User: The target is a MmcQ/YjbR family DNA-binding protein from Rhodobacterales: MGNTANNNGVRYVHGATIAHFLTLPRLEIKSAPRKPTSMSRDFVNQICATFPNAEVNDPWGGGHDAWKIGEKMFACIGSVGNGVSVKCADVETAQMLIECGQAVRAPYFHKSWIRIPFETLDDDFLKQRLEISYSLVRAGLTKKLQATLGVWP

The starting design is a 91-residue minibinder: NTVELDVNEIEEDDGPEKLEAIYSAIKKLGKKVRKEGKKKKAKEILIIPMEPEDVEEAAEEFGQAKLPNVRVEAKPIGDNTLEIELSYKKQ

Backbone model:
């Protein structure tokens, strides 16, 4: 069962600030078990489902999760299911994330897009990049279309 | 029949245009195979040049395409080319 609120990890946040929690408990905690890629896929889909007017489909029948706002893709989990491709603000941002090892190049996308491998195991980073990608793609829609959408942020 | 899609000729916008072009070609050729396959054996070969580091993942990615009555098989050929075979299947 893929549940983003799953408490299987010993490191989940109990209302403490992220910086406080990451500083103390992570130094004391043994490495968390590697979660299956199906759980990371479910986490992405749960997050994306919270975005106003976001819709998902599998346009080619291969097992994709293609997330769209206003018919424009903002996230895509390919049929292999090993990561999610998302849009960055610009090419420089995408390149920086790739160079620091947080992402890889998203094949077949403009170079302002990255793929976040599910091996990364950083749910906060994944959520942050999903929110950014949704925001960027939504902001690029026509003003008429944007006026029809739910409030964001 | 063999069709070549040169993804390097696709004008880049800031989105997934190359990905969409590849899947559009698969869908278009799949429809042709399905239509012709009702009356005779039908097969289309799609050839896609791409970077060597992408070819093996691409074979796995695009080989998963599911189309009504069409078998999709993808494999690398050479160092820098993806071959996708679309053939009619009755089921």
């Amino acid at each position: 069962m893929g549940n983003t609120a799953n408490n299987n990890g010993v490191r989940y946040v109990h209302g403490a600030t992220i910086a406080h929690f990451l500083t103390l408990p992570r130094l004391e905690i043994k490495s968390a078990p590697r979660k299956p890629t199906s759980m990371s896929r479910d986490f992405v889909n749960q997050i994306c489902a919270t975005f106003p007017n976001a819709e998902v489909n599998d346009p080619w029948g291969g097992g994709h999760d293609a997330w769209k706002i206003g018919e424009k893709m903002f996230a895509c989990i390919g049929s292999v299911g090993n990561g999610v491709s998302v849009k960055c603000a610009d090419v420089e941002t995408a390149q920086m994330l790739i160079e620091c090892g947080q992402a890889v190049r998203a094949p077949y996308f403009h170079k302002s897009w990255i793929r976040i491998p599910f091996e990364t195991l950083d749910d906060d980073f994944l959520k942050q990049r999903l929110e950014i990608s949704y925001s960027l793609v939504r902001a690029g829609l026509t003003k008429k279309l944007q006026a029809t959408l739910g409030v964001w942020p | 029949n063999t069709v070549e899609l040169d993804v390097n000729e696709i004008e880049e916008d800031d989105g997934p245009e190359k990905l969409e072009a590849i899947y559009s070609a698969i869908k278009k050729l799949g429809k042709k195979v399905r239509k012709e396959g009702k009356k005779k054996k039908a097969k289309e070969i799609l050839i896609i040049p791409m970077e060597p580091e992408d070819v093996e993942e691409a074979a796995e990615e695009f080989g998963q395409a599911k189309l009504p009555n069409v078998r999709v098989e993808a494999k690398p050929i050479g160092d820098n080319t993806l071959e996708i075979e679309l053939s009619y299947k009755k089921q």

Where do they meet?

Model: The binder's first two helices and adjoining loops cover a site made mostly of target loops. The target offers aromatic W60, Y108 and F109, nonpolar M73, polar H64 and S79, and positively charged K87, R105 and R115. All structures and outcomes here are computed predictions, untested by experiment.

User: What happens with P16→V and A58→K together?

Model: The binder's loop residue P16 rests against target M73 and F109, and A58 in helix 2 meets target Y108. This candidate is less likely to bind, by the model, so the starting design remains the running best. It cannot be placed reliably on the target. Lysine may crowd Y108, or valine may alter the loop, but their effects cannot be separated.

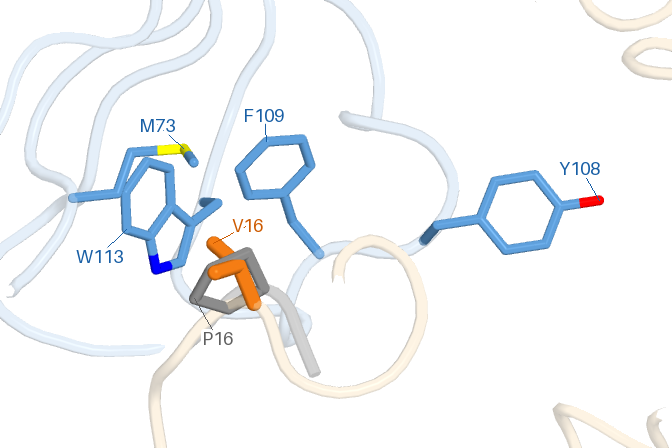
P16→V near target M73, Y108, F109 and W113, with the old side chain gray, the new one orange and target residues blue. The close-ups each come from a single predicted structure, whose polar contacts are dashed; some don't hold up in repeat predictions, and the text doesn't count them.

User: How about D54→F?

Model: D54, in binder helix 2, forms a salt bridge with target R105. The swap is predicted to be neutral and is not kept. Phenylalanine lies against target R105 and P107 while binder E51 picks up a salt bridge to R105, which may offset the loss.

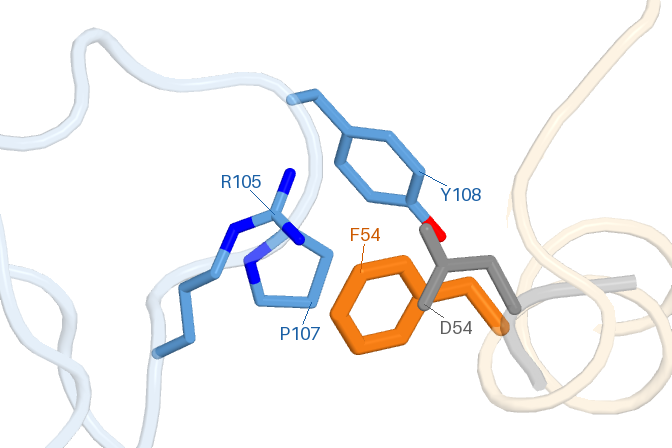
D54→F beside target R105, P107 and Y108.

User: And A58→G?

Model: The alanine in helix 2 touches target Y108. With glycine, the candidate outperforms in silico and becomes the running best. The backbones of binder G58 and D54 now hydrogen-bond to Y108, and D54 also packs against it. Binder E53 reaches target R105, while E61 loses its packing against target G78 and S79. Removing the methyl group probably lets the tyrosine approach the helix backbone.

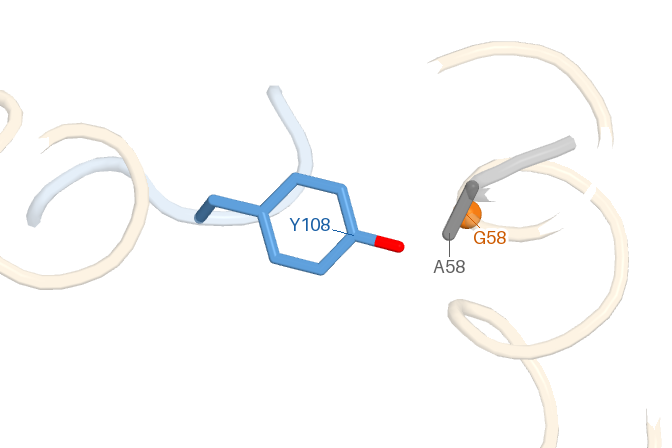
A58→G beside target Y108.

User: What comes of combining A25→K, K27→Q, Q64→K and K66→R?

Model: In binder helix 1, A25 has no steady target contact and K27 grazes target P59. Q64 in helix 2 rests on target S79, and loop residue K66 just brushes target G61. The modelled interaction gets stronger, and all four swaps are carried forward. Q27 hydrogen-bonds to the P59 backbone, and R66 packs against G61 with a hydrogen bond between their backbones. K64 still meets S79, K25 has no steady partner, and binder E53 leaves target R105. The new hydrogen bonds may help, but no single swap can be credited.

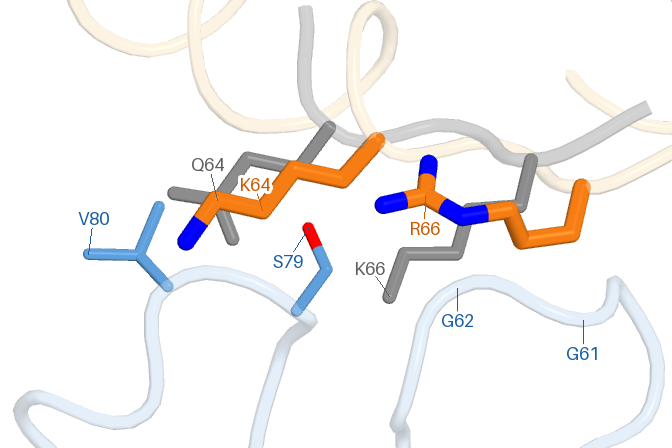
Q64→K and K66→R near target G61, G62, S79 and V80.

User: What does E85→D do?

Model: E85 sits in binder strand 4, without a lasting target contact. Predicted binding is about the same, so the running best stands. Aspartate keeps the charge and also finds no partner on the target.

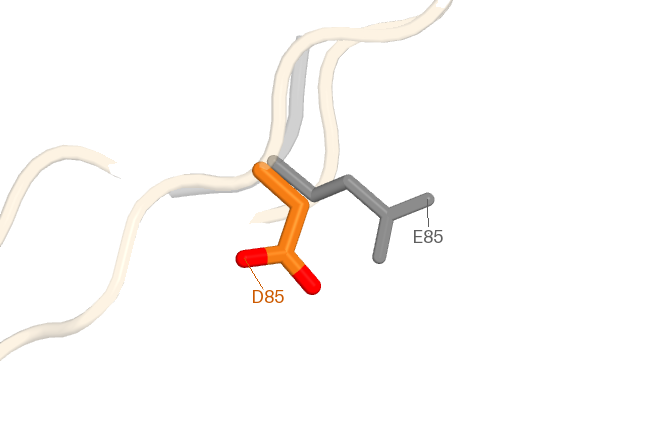
E85→D, with no target residue near enough to draw.

User: What about P16→F?

Model: The binder's proline lies against target M73 and F109. This candidate is a far poorer predicted binder and is dropped. Phenylalanine touches target W60 and M73 but no longer F109. Hydrogen bonds also vanish between binder L19 and target Y108, and between binder Y23 and target H64. The bulky ring may push neighbouring helix 1 out of position.

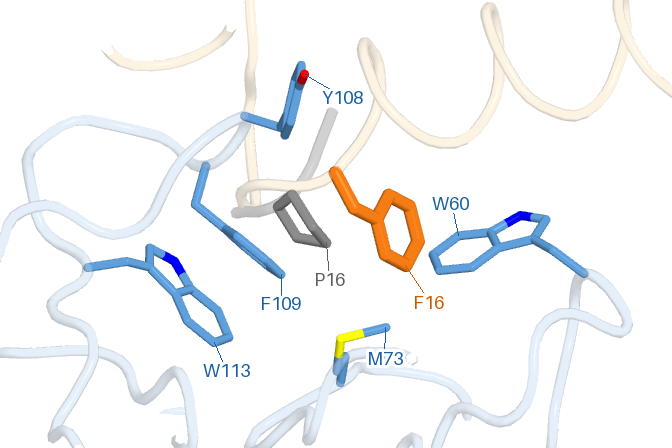
P16→F among target W60, M73, Y108, F109 and W113.

User: How does E61→I fare?

Model: E61, in binder helix 2, hydrogen-bonds to target H64 and S79. The modelled interaction hardly changes, and E61 stays. Isoleucine gives up those bonds and leans on target Y108, so nonpolar packing may make up for the lost polar contacts.

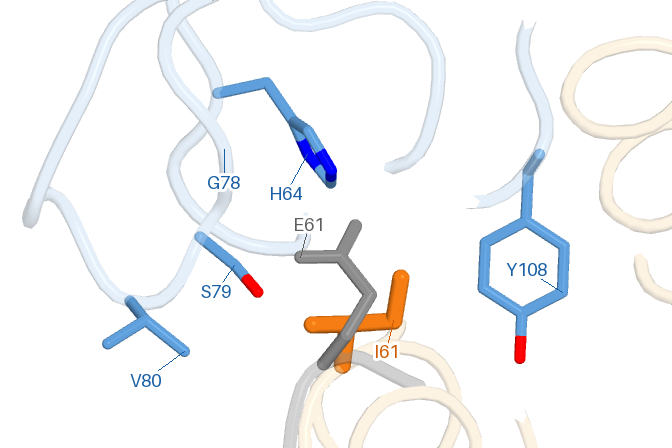
E61→I near target H64, G78, S79, V80 and Y108.

User: And P16→E, Y23→S, E60→L and E61→D at once?

Model: Binder P16 touches target M73 and F109, while Y23 in helix 1 meets target W60 and H64. In helix 2, E60 touches target V80, and E61 bonds to target H64 and S79. The set is predicted to be strongly deleterious and is discarded. No dependable bound arrangement emerges. Losing an aromatic ring while placing charge against a nonpolar patch could be costly, though the blame cannot be divided.

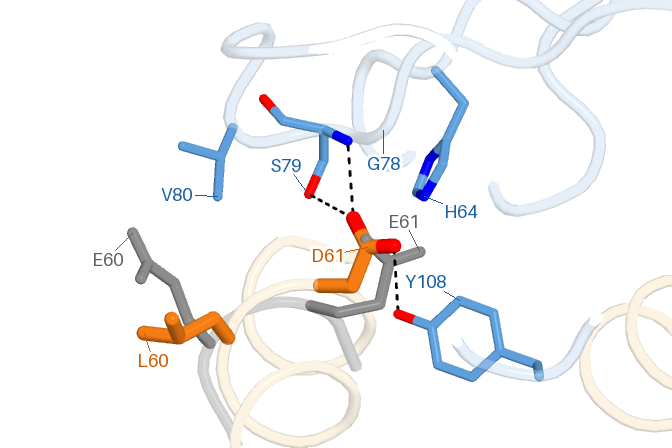
E61→D and E60→L near target H64, G78, S79, V80 and Y108.

User: What happens with D54→L?

Model: Binder D54 now pairs with target R105 and contacts target Y108. The candidate performs about equally in silico, leaving the running best unchanged. Leucine packs against target P107 and Y108 and keeps the backbone hydrogen bond to Y108. The salt bridge goes, as does a hydrogen bond from binder D13 to target H110. As with phenylalanine, packing seems able to stand in for charge here.

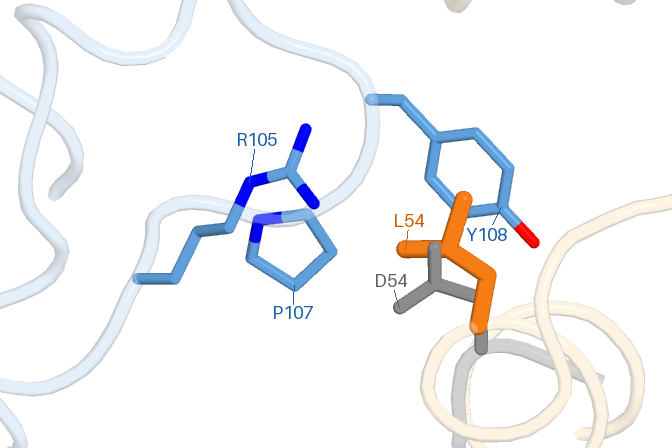
D54→L beside target R105, P107 and Y108.

User: How about E20→D?

Model: E20, in binder helix 1, lies against target W60. By the model, this candidate is less likely to bind, so E20 is retained. Aspartate still touches W60 and even hydrogen-bonds to it, but binder D13 loses its hydrogen bond to target H110. The shorter side chain may shift the binder, although the same loss was tolerated with D54→L, so the contacts leave the result unexplained.

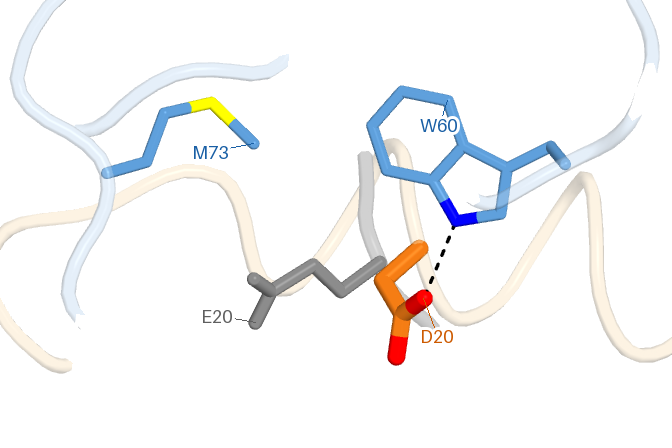
E20→D near target W60 and M73.

User: What does P49→Y do?

Model: P49, in binder strand 2, makes no steady contact with the target. The swap is predicted to be beneficial and joins the running best. Tyrosine has no steady contact either, but binder Q27 now rests against target W60. The effect is presumably indirect, perhaps through a change in how the binder's fold settles.

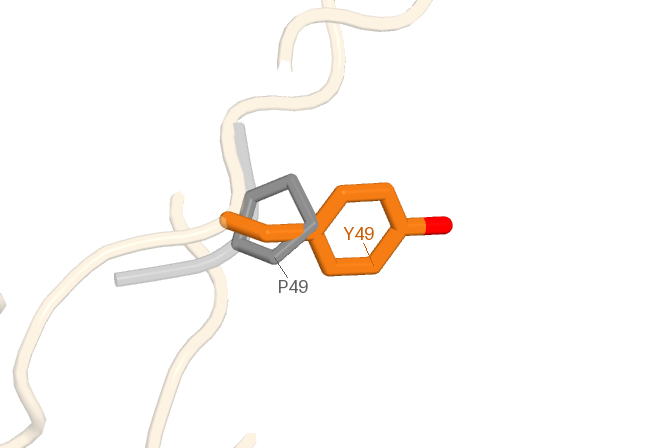
P49→Y, with no target residue close enough to show.

User: And Q27→R?

Model: Binder Q27 hydrogen-bonds to the backbone of target P59 and touches target W60. The modelled interaction gets weaker, so glutamine stays. Arginine only skims both residues, much as the original lysine skimmed P59. A shorter, neutral amide seems to fit this spot better than a long, positive side chain.

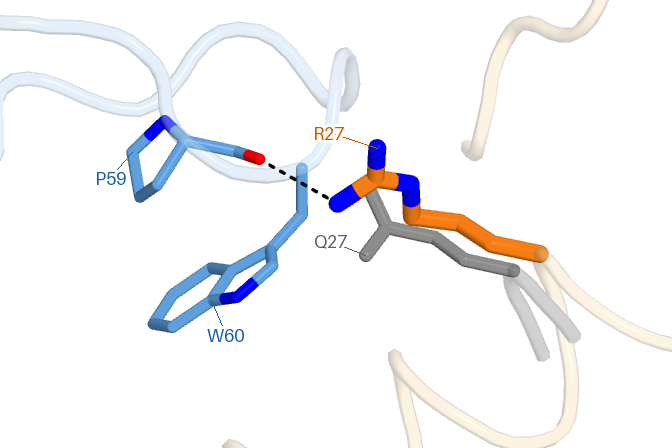
Q27→R beside target P59 and W60.

User: What about P16→E alone?

Model: The binder's proline still sits on target M73 and F109. This candidate underperforms in silico and is set aside. Glutamate keeps both contacts, while binder E20 gains a hydrogen bond to target W60 and binder Y23 loses one to target H64. Proline's compact, rigid, nonpolar ring probably suits this loop and patch, which fits every replacement tried.

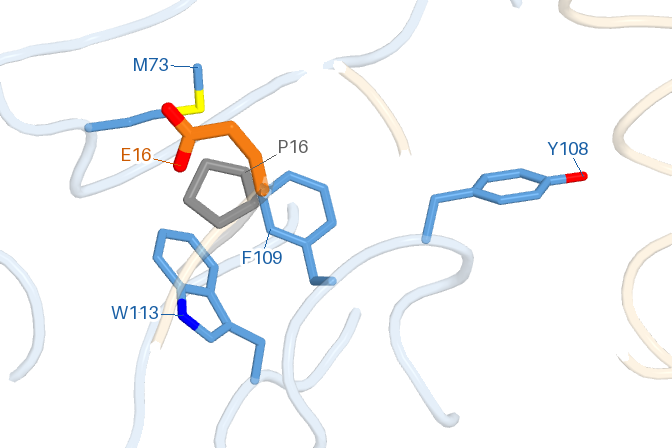
P16→E among target M73, Y108, F109 and W113.

User: How does S87→T fare?

Model: S87, in binder strand 4, has no regular partner on the target. The prediction is neutral, and the swap is not adopted. Threonine generally suits strands, but it adds no target contact here.

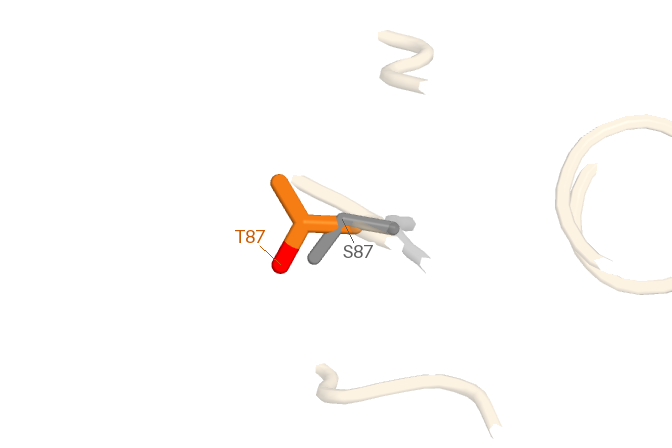
S87→T, with no target residue within drawing range.

User: What comes of K64→I?

Model: K64, in binder helix 2, touches target S79. The result is a poorer predicted binder, so lysine remains. Isoleucine touches both S79 and target V80, and that added packing does not explain the decline. The position may be exposed enough to prefer a polar residue such as lysine or glutamine.

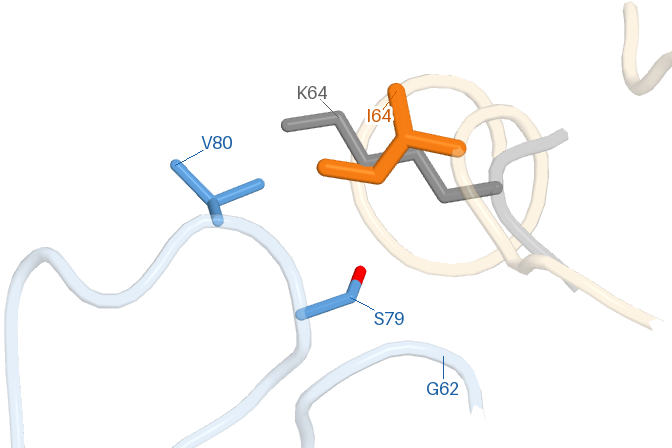
K64→I near target G62, S79 and V80.

User: And D79→P with E85→D?

Model: Neither the binder's loop residue D79 nor E85 in strand 4 steadily contacts the target. Together the swaps give a better predicted binder, which becomes the running best. The new residues make no steady target contact either. E85→D alone was neutral on an earlier design, which points toward the proline, perhaps through stiffening its loop, though a joint effect is possible.

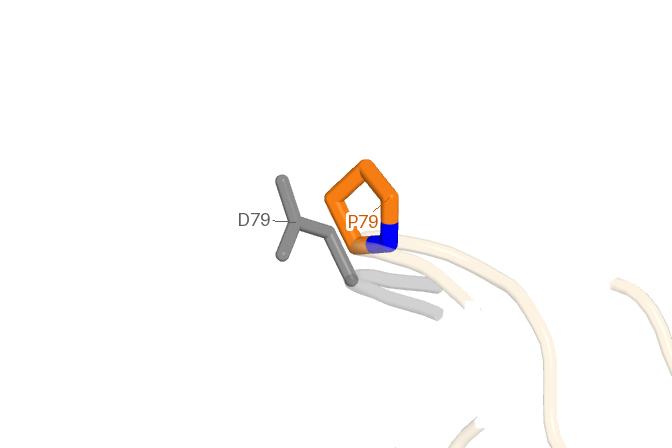
D79→P, with no target residue near enough to appear.

User: Which design is best overall?

Model: That last candidate, which is far more likely to bind than the starting design, by the model. It carries A25→K, K27→Q, P49→Y, A58→G, Q64→K, K66→R, D79→P and E85→D.

Its sequence is: NTVELDVNEIEEDDGPEKLEAIYSKIQKLGKKVRKEGKKKKAKEILIIYMEPEDVEEGAEEFGKARLPNVRVEAKPIGPNTLEIDLSYKKQ

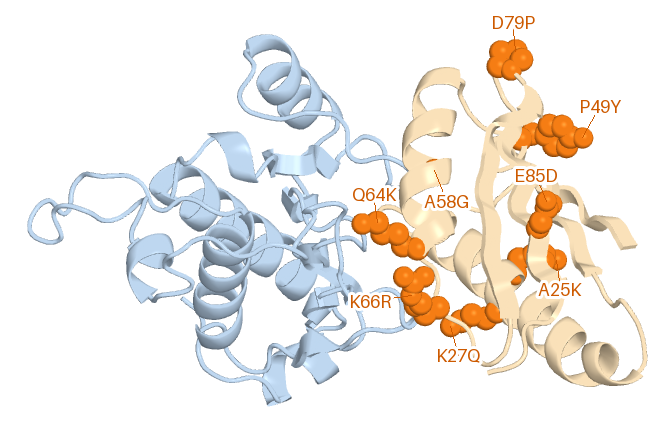
The whole final complex, with the target pale blue, the binder pale orange and side chains that differ from the start as orange spheres.

User: What does this target want from a binder?

Model: The predictions favor a snug pocket around target Y108, lined by binder K18, L19, I22, M50, D54 and F62, with glycine at 58 apparently leaving room for backbone hydrogen bonds. They favor proline at binder position 16 against target M73 and F109, and glutamate over aspartate at 20, which joins L19 and Y23 against target W60.

Acidic binder residues meet the target's positive charges: D14 pairs with target K87, E53 and D54 with target R105, and E57 with target R115. Binder E61 hydrogen-bonds to target H64 and S79. Positions 54 and 61 also accept the nonpolar replacements tried, without predicted gain. Glutamine is preferred to arginine at binder 27, although the contacts of Q27 and R66 do not persist in the final model. Away from the interface, the predictions favor Y49 and the pairing of P79 with D85.

They argue against replacing binder P16, especially with a bulky ring, against shortening E20, and against isoleucine at 64. An extra contact alone is no guarantee of better predicted binding.